User: What is the target, and where does the binder sit on it?

Expert: It is ribosomal silencing factor RsfS from Verrucomicrobiota. The site is a face of beta strands with neighbouring loops and helical residues, mixing hydrophobic and acidic side chains. All structures and effects of edits here are computed predictions, not measurements.

User: The target is: MANKPTRSHDPETLRVLSAIRAALEDKKAEDIVMLDVGEKSSITNYLVLATGTSEPHLRALRIEVDRVLDETGTEILGRDAEPGSGWVVVDAFDIMVHVFLPEMRAHYQIERLWGDAAALSAEEVGASLR

The starting nanobody is: QVQLVESGGGLVQAGGSLRLSCAASGRTSGILSMGWFRQAPGKEREFVAAITRSGGSTYYADSVKGRFTISRDNAKNTVYLQMNSLKPEDTAVYYCAAFLTLSERRFTPENVAYWGQGTQVTVSS

Predicted starting complex, target first:
Amino acid sequence: MANKPTRSHDPETLRVLSAIRAALEDKKAEDIVMLDVGEKSSITNYLVLATGTSEPHLRALRIEVDRVLDETGTEILGRDAEPGSGWVVVDAFDIMVHVFLPEMRAHYQIERLWGDAAALSAEEVGASLR
Amino acid sequence: QVQLVESGGGLVQAGGSLRLSCAASGRTSGILSMGWFRQAPGKEREFVAAITRSGGSTYYADSVKGRFTISRDNAKNTVYLQMNSLKPEDTAVYYCAAFLTLSERRFTPENVAYWGQGTQVTVSS
């Protein structure tokens, strides 16, 4: 049986999403997109996508995501963060965060796999974070 | 959509080696891990090994640790399973599997996004 979280817009999960977005914005990530994929995915409920400008920038963004997840008590199940790959993934069970270099994001266009997923607005996610 | 094509199966004597390959083609952009399951006659499919997209993490079932090595060539979008010190109980159909996840706890048949057709490995004696 797939180990997928209960699909609800749990206020705590939305707070974690908001904190992740804020941290990515603070560290100057580009093109941040948050998707509700719960109806389409058997694995997770939310995707966070962002673009970094260099390998060191991807590392800095990943470190900030780790910090937010740690501070909110959110377990990290796994990472794919190898230097030089141009694509970092953090799996936090209910949330998966993807950070890419521009050429990797353009090449893979991962958003298209979830093209009919509902994008979450900053208002929906950011209301609880100041 | 995504096609996974296995090769390298066959008949080998106990103690021997085989190398399986799995080439992925099509819209592979969402695949975060690839790996192998196997199914012996009369048994359920069981996890064998998996590797993340970058190749930075590998995972193995306890029954194959130390004997099997998974690797990948990202330029060819191909994953390999080097099987050494083969035993009769390794006899099974081996299936390539692609996942949209990278966490070991999620490497179950129910979470496989794409399956290969399978390749037979038979270990005699």
């Amino acid at each position: 049986m797939a180990n997928k979280p209960t699909r609800s817009h749990d206020p705590e999960t939305l707070r974690v999403l908001s904190a992740i977005r804020a941290a990515l914005e603070d560290k100057k990530a580009e093109d941040i997109v948050m998707l509700d994929v719960g109806e389409k995915s058997s694995i997770t409920n939310y995707l966070v996508l962002a673009t970094g400008t260099s390998e060191p920038h991807l590392r800095a963004l990943r470190i900030e995501v780790d910090r937010v997840l740690d501070e909110t008590g959110t377990e990290i199940l796994g990472r794919d963060a190898e230097p030089g790959s141009g694509w970092v993934v953090v799996d936090a069970f209910d949330i998966m965060v993807h950070v890419f270099l521009p050429e990797m994001r353009a090449h893979y266009q991962i958003e298209r796999l979830w093209g009919d997923a509902a994008a979450l607005s900053a208002e929906e996610v950011g209301a609880s974070l100041r | 959509q995504v096609q996974l094509v296995e090769s390298g199966g066959g008949l080998v004597q106990a103690g021997g080696s085989l190398r399986l390959s799995c080439a992925a083609s099509g819209r592979t952009s969402g695949i975060l891990s690839m790996g192998w399951f196997r199914q012996a006659p009369g048994k359920e499919r069981e996890f064998v090994a998996a590797i993340t997209r970058s190749g930075g993490s590998t995972y193995y079932a306890d029954s194959v640790k130390g004997r099997f090595t998974i690797s990948r060539d990202n330029a060819k979008n191909t994953v390999y399973l080097q099987m050494n010190s083969l035993k009769p109980e390794d006899t099974a159909v081996y299936y390539c599997a692609a996942f949209l996840t990278l966490s070991e706890r999620r490497f179950t048949p129910e979470n496989v996004a794409y399956w290969g057709q399978g390749t037979q490995v038979t270990v005699s004696s």

Numbering runs sequentially along each chain, without an antibody scheme. In the binder's CDR1, Ser29 rests against target Tyr108 and hydrogen-bonds to its backbone. Is the Ser29 to Leu candidate predicted to bind more strongly than the template, meaning the best design so far?

Expert: No, weaker in the prediction. No reliable pose emerges, but losing the hydroxyl may contribute.

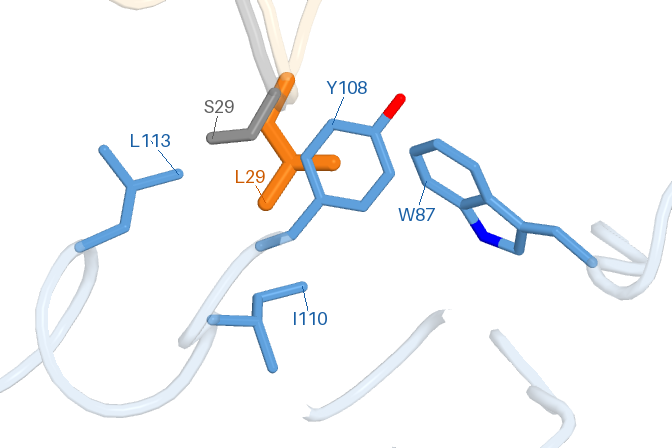
Ser29 to Leu, with the old side chain gray, the new orange, and target Trp87, Tyr108, Ile110 and Leu113 blue. The close-ups each come from a single predicted structure, whose polar contacts are dashed; a bond that most other predictions lack is treated as absent in the text.

User: Consider Leu102 to His with Arg106 to Phe, in CDR3. Leu102 lies on target Gly78, Arg79, Asp80, Val89 and Asp91. Arg106 forms a salt bridge with target Asp91, and both touches and hydrogen-bonds to Ile43 and Phe93, bonding through their backbones. Does the pair raise, lower or preserve predicted binding?

Expert: It lowers it greatly, leaving the pose uncertain. Phenylalanine cannot replace arginine's polar bonds, and histidine is less hydrophobic than leucine, so either edit could be responsible.

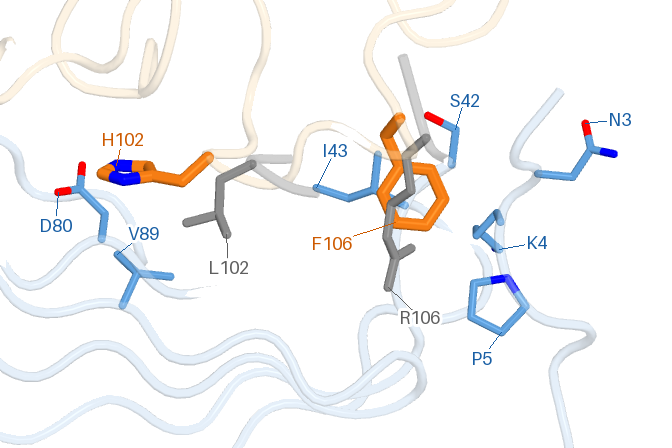
Leu102 to His and Arg106 to Phe, with target residues including Ile43, Asp80 and Val89.

User: Gly56 in CDR2 grazes target Glu82. Determine whether predicted binding rises after Gly56 to Leu.

Expert: No, it falls sharply, and the binder cannot be placed reliably. The loop may need glycine's flexibility or small size.

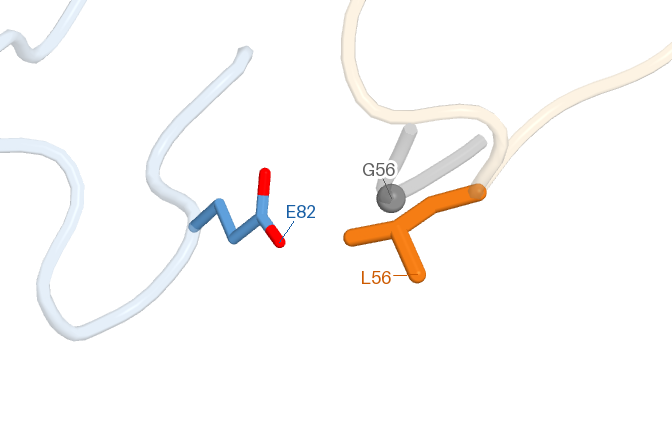
Gly56 to Leu, beside target Glu82.

User: Binder Ser57 just brushes target Arg79. Does Ser57 to Asp make the modelled binder less effective?

Expert: Yes, less effective, with no trustworthy pose. Despite the nearby arginine, added negative charge may suit this acidic site poorly.

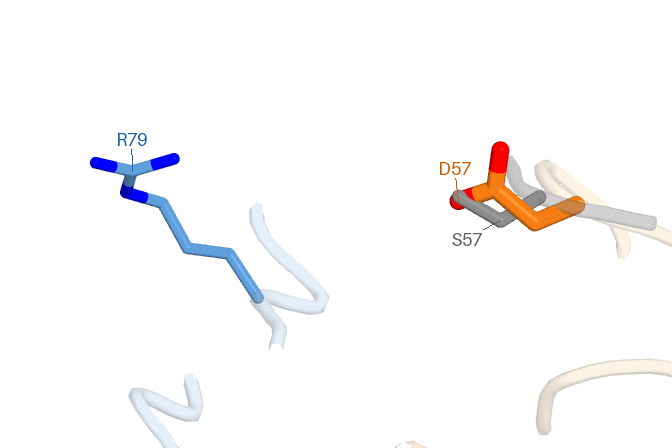
Ser57 to Asp, beside target Arg79.

User: Binder Leu102 covers the target strands around Gly78 and Val89. Is the Leu102 to Trp candidate a stronger predicted binder than the template?

Expert: No, much weaker. Its placement is unresolved; the large ring probably cannot fit the space leucine occupies.

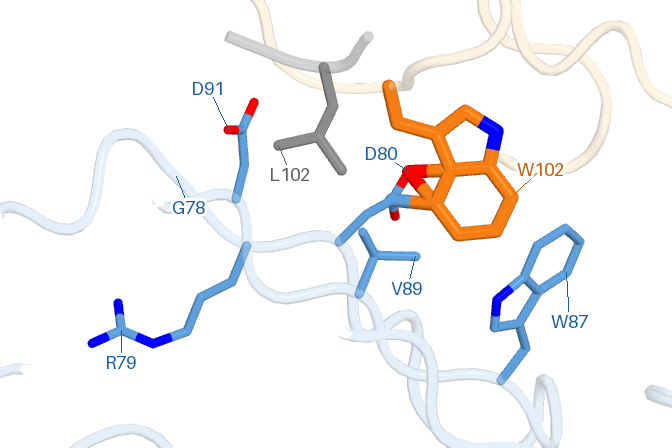
Leu102 to Trp, with target Gly78, Arg79, Asp80, Trp87, Val89 and Asp91.

User: Consider Leu102 to Ile, on that same patch. Does it raise, lower or preserve predicted binding?

Expert: It raises it, and this candidate becomes the template. Ile102 touches the same target residues, while binder Leu32 loses contact with target Val89 and binder Arg53 loses its salt bridge to target Asp80. These contacts do not explain the gain. Isoleucine's branching near the backbone might steady the loop.

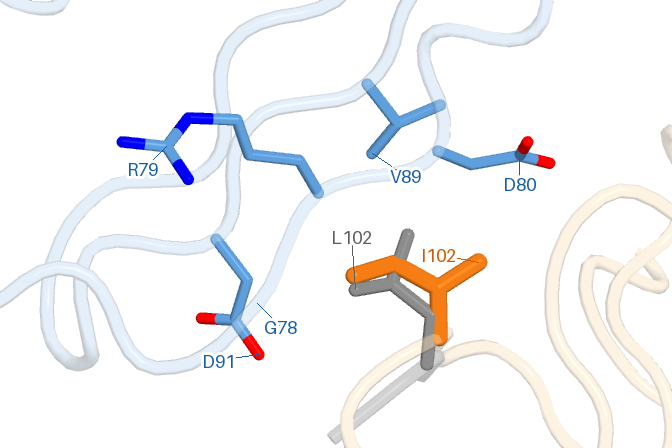
Leu102 to Ile, with target Gly78, Arg79, Asp80, Val89 and Asp91.

User: Arg105 in CDR3 forms a salt bridge with target Glu75. Determine whether computed binding rises after Arg105 to His.

Expert: No, it falls. His105 leans on target Leu77 instead, which apparently does not repay the lost charge pair.

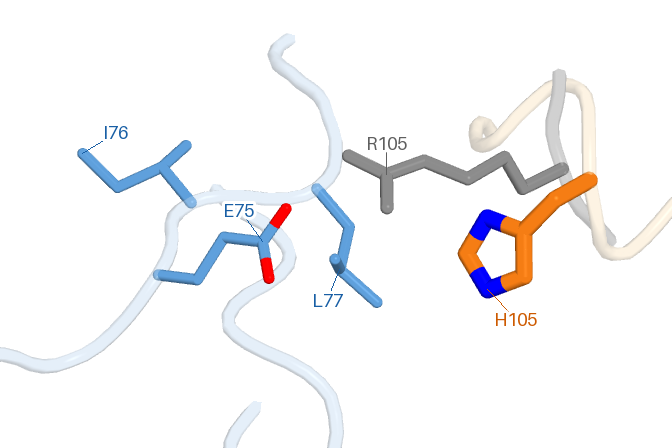
Arg105 to His, with target Glu75, Ile76 and Leu77.

User: In CDR1, Gly30 skims target Leu113, and Leu32 sits against target Trp87 and His98. Does Gly30 to Leu with Leu32 to Val make the modelled binder less effective?

Expert: Yes, far less effective, without a dependable pose. Added bulk at 30 or shorter reach at 32 could explain it; this candidate cannot separate them.

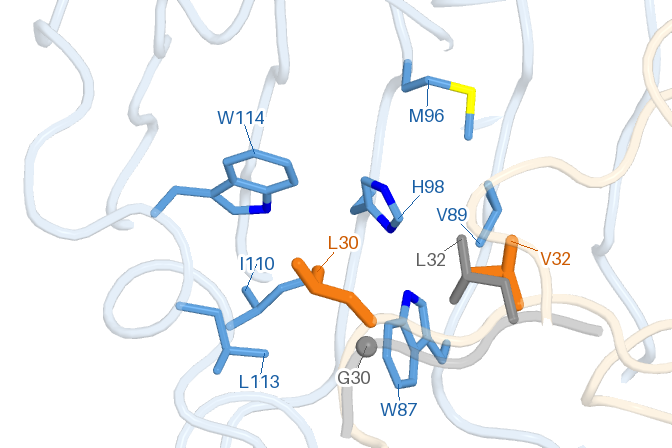
Gly30 to Leu and Leu32 to Val, with target residues including Trp87, His98 and Leu113.

User: Glu110 in CDR3 has no lasting target contact. Is the Glu110 to Ser candidate a stronger predicted binder than the template?

Expert: No, about equivalent, so Glu110 stays. Serine also finds no steady partner, suggesting this position contributes little.

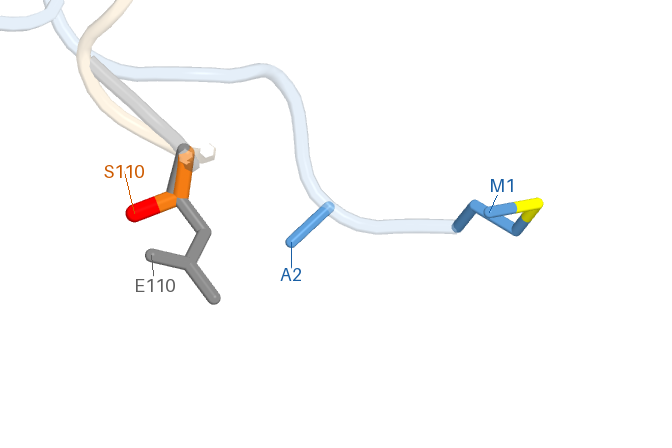
Glu110 to Ser, with target Met1 and Ala2.

User: Consider Leu32 to Ile alone, where the binder meets target Trp87 and His98. Does it raise, lower or preserve predicted binding?

Expert: It lowers it greatly, and the pose is uncertain. The two side chains have the same size, so shape probably matters. Isoleucine, like valine, branches close to the backbone, which may fit poorly against these rings.

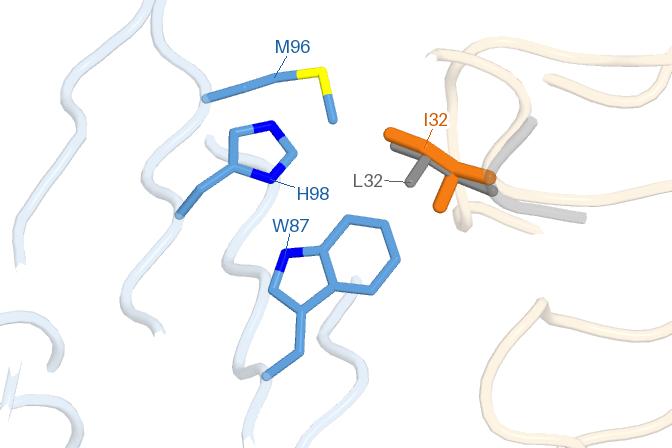
Leu32 to Ile, with target Trp87, Met96 and His98.

User: Binder Arg106 ties together target Asp91, Ile43 and Phe93. Determine whether predicted binding rises after Arg106 to His.

Expert: No, it falls. His106 keeps only the packing against Ile43. Shorter and mostly neutral, it seems unable to supply the salt bridge and backbone hydrogen bonds.

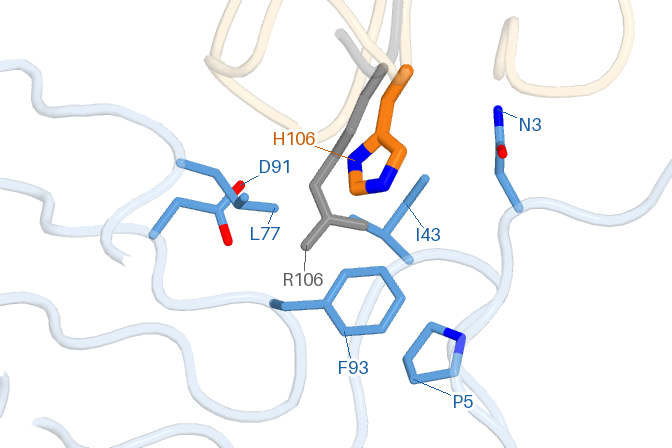
Arg106 to His, with target residues including Ile43, Asp91 and Phe93.

User: Thr101 in CDR3 touches target Ile43 and hydrogen-bonds to target Asp91. Does Thr101 to Ala make the modelled binder less effective?

Expert: No, more effective, and Ala101 joins Ile102 in the template. Alanine loses the hydrogen bond and only grazes Ile43, while binder Arg106 gains packing against Asp91. The smaller residue may give the arginine room to settle.

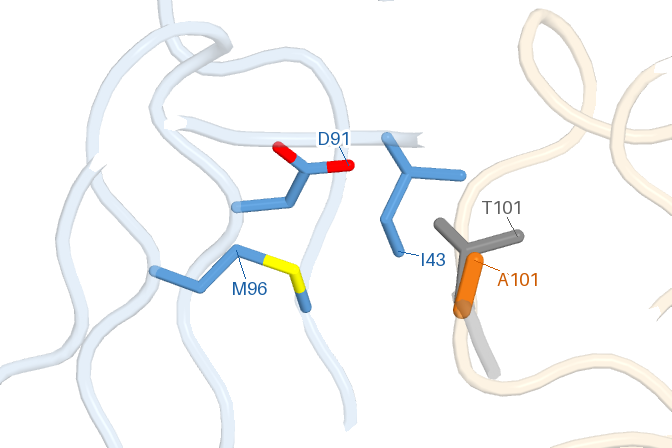
Thr101 to Ala, with target Ile43, Asp91 and Met96.

User: Binder Arg106 still bonds to target Asp91 and the backbones of Ile43 and Phe93. Is the Arg106 to Ile candidate a stronger predicted binder than the template?

Expert: No, much weaker, with no reliable placement. Together with the histidine result, this suggests the position needs arginine's reach, charge and hydrogen-bond donors.

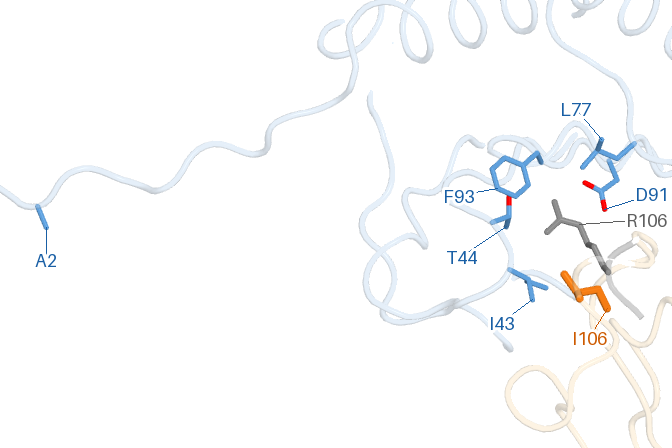
Arg106 to Ile, with target residues including Ile43, Leu77, Asp91 and Phe93.

User: Consider Thr52 to Ser in CDR2, where threonine presses against target Asp80. Does it raise, lower or preserve computed binding?

Expert: It lowers it. Ser52 hardly reaches Asp80, although binder Leu32 regains contact with target Val89. Threonine's methyl group likely provides useful packing.

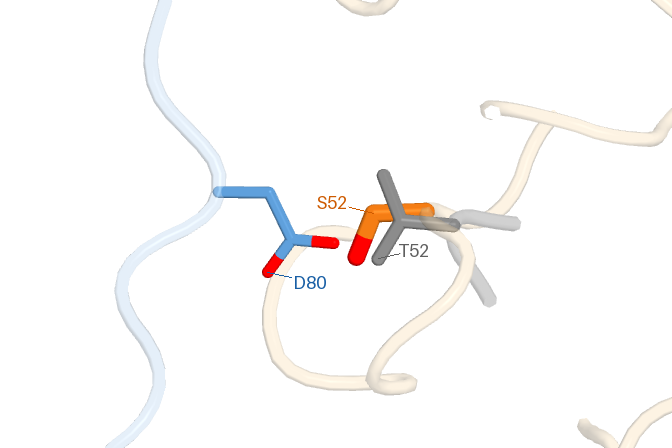
Thr52 to Ser, beside target Asp80.

User: In CDR3, Ser103 touches target Leu77 and hydrogen-bonds to target Asp91 and the Gly78 backbone, while binder Glu104 has no steady partner. Determine whether predicted binding rises after Ser103 to Gly with Glu104 to Pro.

Expert: Yes, it rises, and both edits enter the template. Both new residues brush Leu77, and Gly103 also skims Gly78. Serine's bonds go, but new backbone hydrogen bonds link binder Ile102 to target Asp91 and binder Arg53 to target Asp80. Binder Leu32 regains target Val89, while binder Arg106 loses its packing against Asp91. Glycine and proline may favor a turn that seats the loop better, though neither can be credited alone.

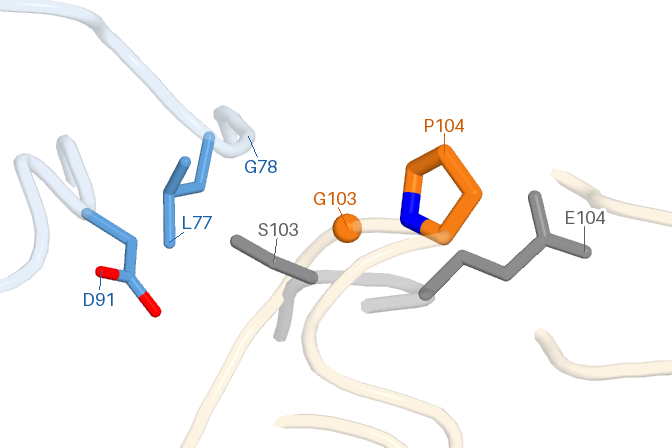
Ser103 to Gly and Glu104 to Pro, with target Leu77, Gly78 and Asp91.

User: Binder Ser29 now simply rests on target Tyr108. Does Ser29 to Ala make the modelled binder less effective?

Expert: Yes, far less effective. Ala29 makes no lasting contact, and CDR1 rearranges: binder Thr28 meets target Leu113, binder Ile31 meets target Trp87 and Tyr108, and binder Leu32 loses target Trp87, Val89 and His98. Since leucine also fares worse here, serine's hydroxyl may help hold the loop in position.

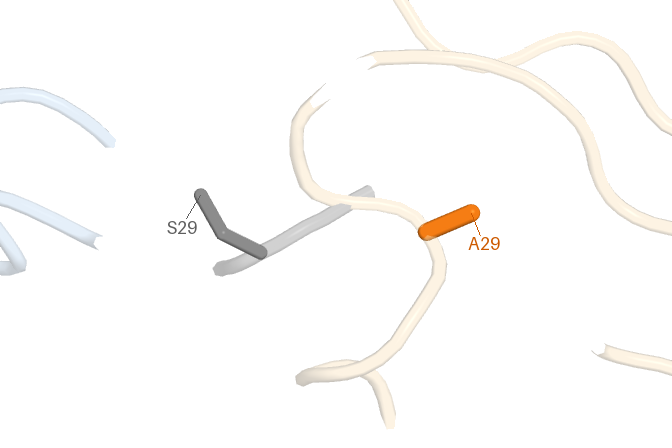
Ser29 to Ala, with the old binder laid onto the new pose and no target residue near enough to draw.

User: Which design is best overall?

Expert: The one carrying Thr101 to Ala, Leu102 to Ile, Ser103 to Gly and Glu104 to Pro. It is predicted to bind far better than the start, with a confidently modelled interface.

Its sequence is: QVQLVESGGGLVQAGGSLRLSCAASGRTSGILSMGWFRQAPGKEREFVAAITRSGGSTYYADSVKGRFTISRDNAKNTVYLQMNSLKPEDTAVYYCAAFLAIGPRRFTPENVAYWGQGTQVTVSS

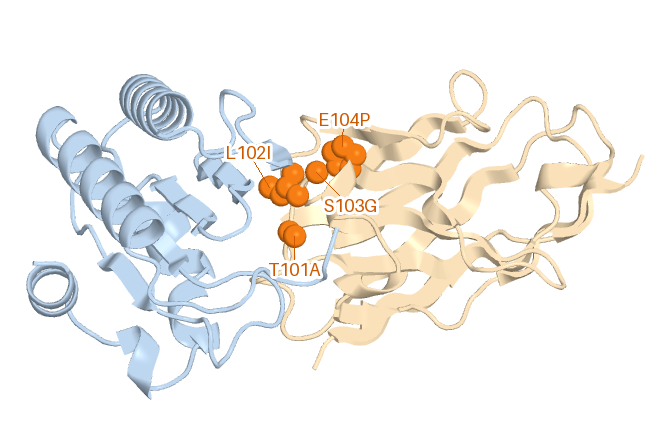
The whole final complex, with the target pale blue, the binder pale orange and side chains differing from the start as orange spheres.

User: What does this target want from a binder?

Expert: The predictions favor precisely shaped hydrophobic side chains on the strands: binder Leu32 against target Trp87, Val89 and His98, and binder Ile102 over target Gly78 to Asp80 and Val89. The same leucine-to-isoleucine swap helps at 102 and hurts badly at 32.

They also favor arginines facing the acids, with binder Arg105 paired to target Glu75 and binder Arg106 to target Asp91. Binder Thr52, Arg53 and Ser54 surround target Asp80, though the latter two are untested. Binder Ser29 is worth keeping beside target Tyr108. In CDR3, small Ala101 and the Gly103 and Pro104 pair are preferred, even at the cost of side-chain hydrogen bonds.

On the binder, the predictions argue against bulk at 56, a large ring at 102, negative charge at 57, trimming Thr52, removing Ser29's hydroxyl, and replacing Arg105 or Arg106.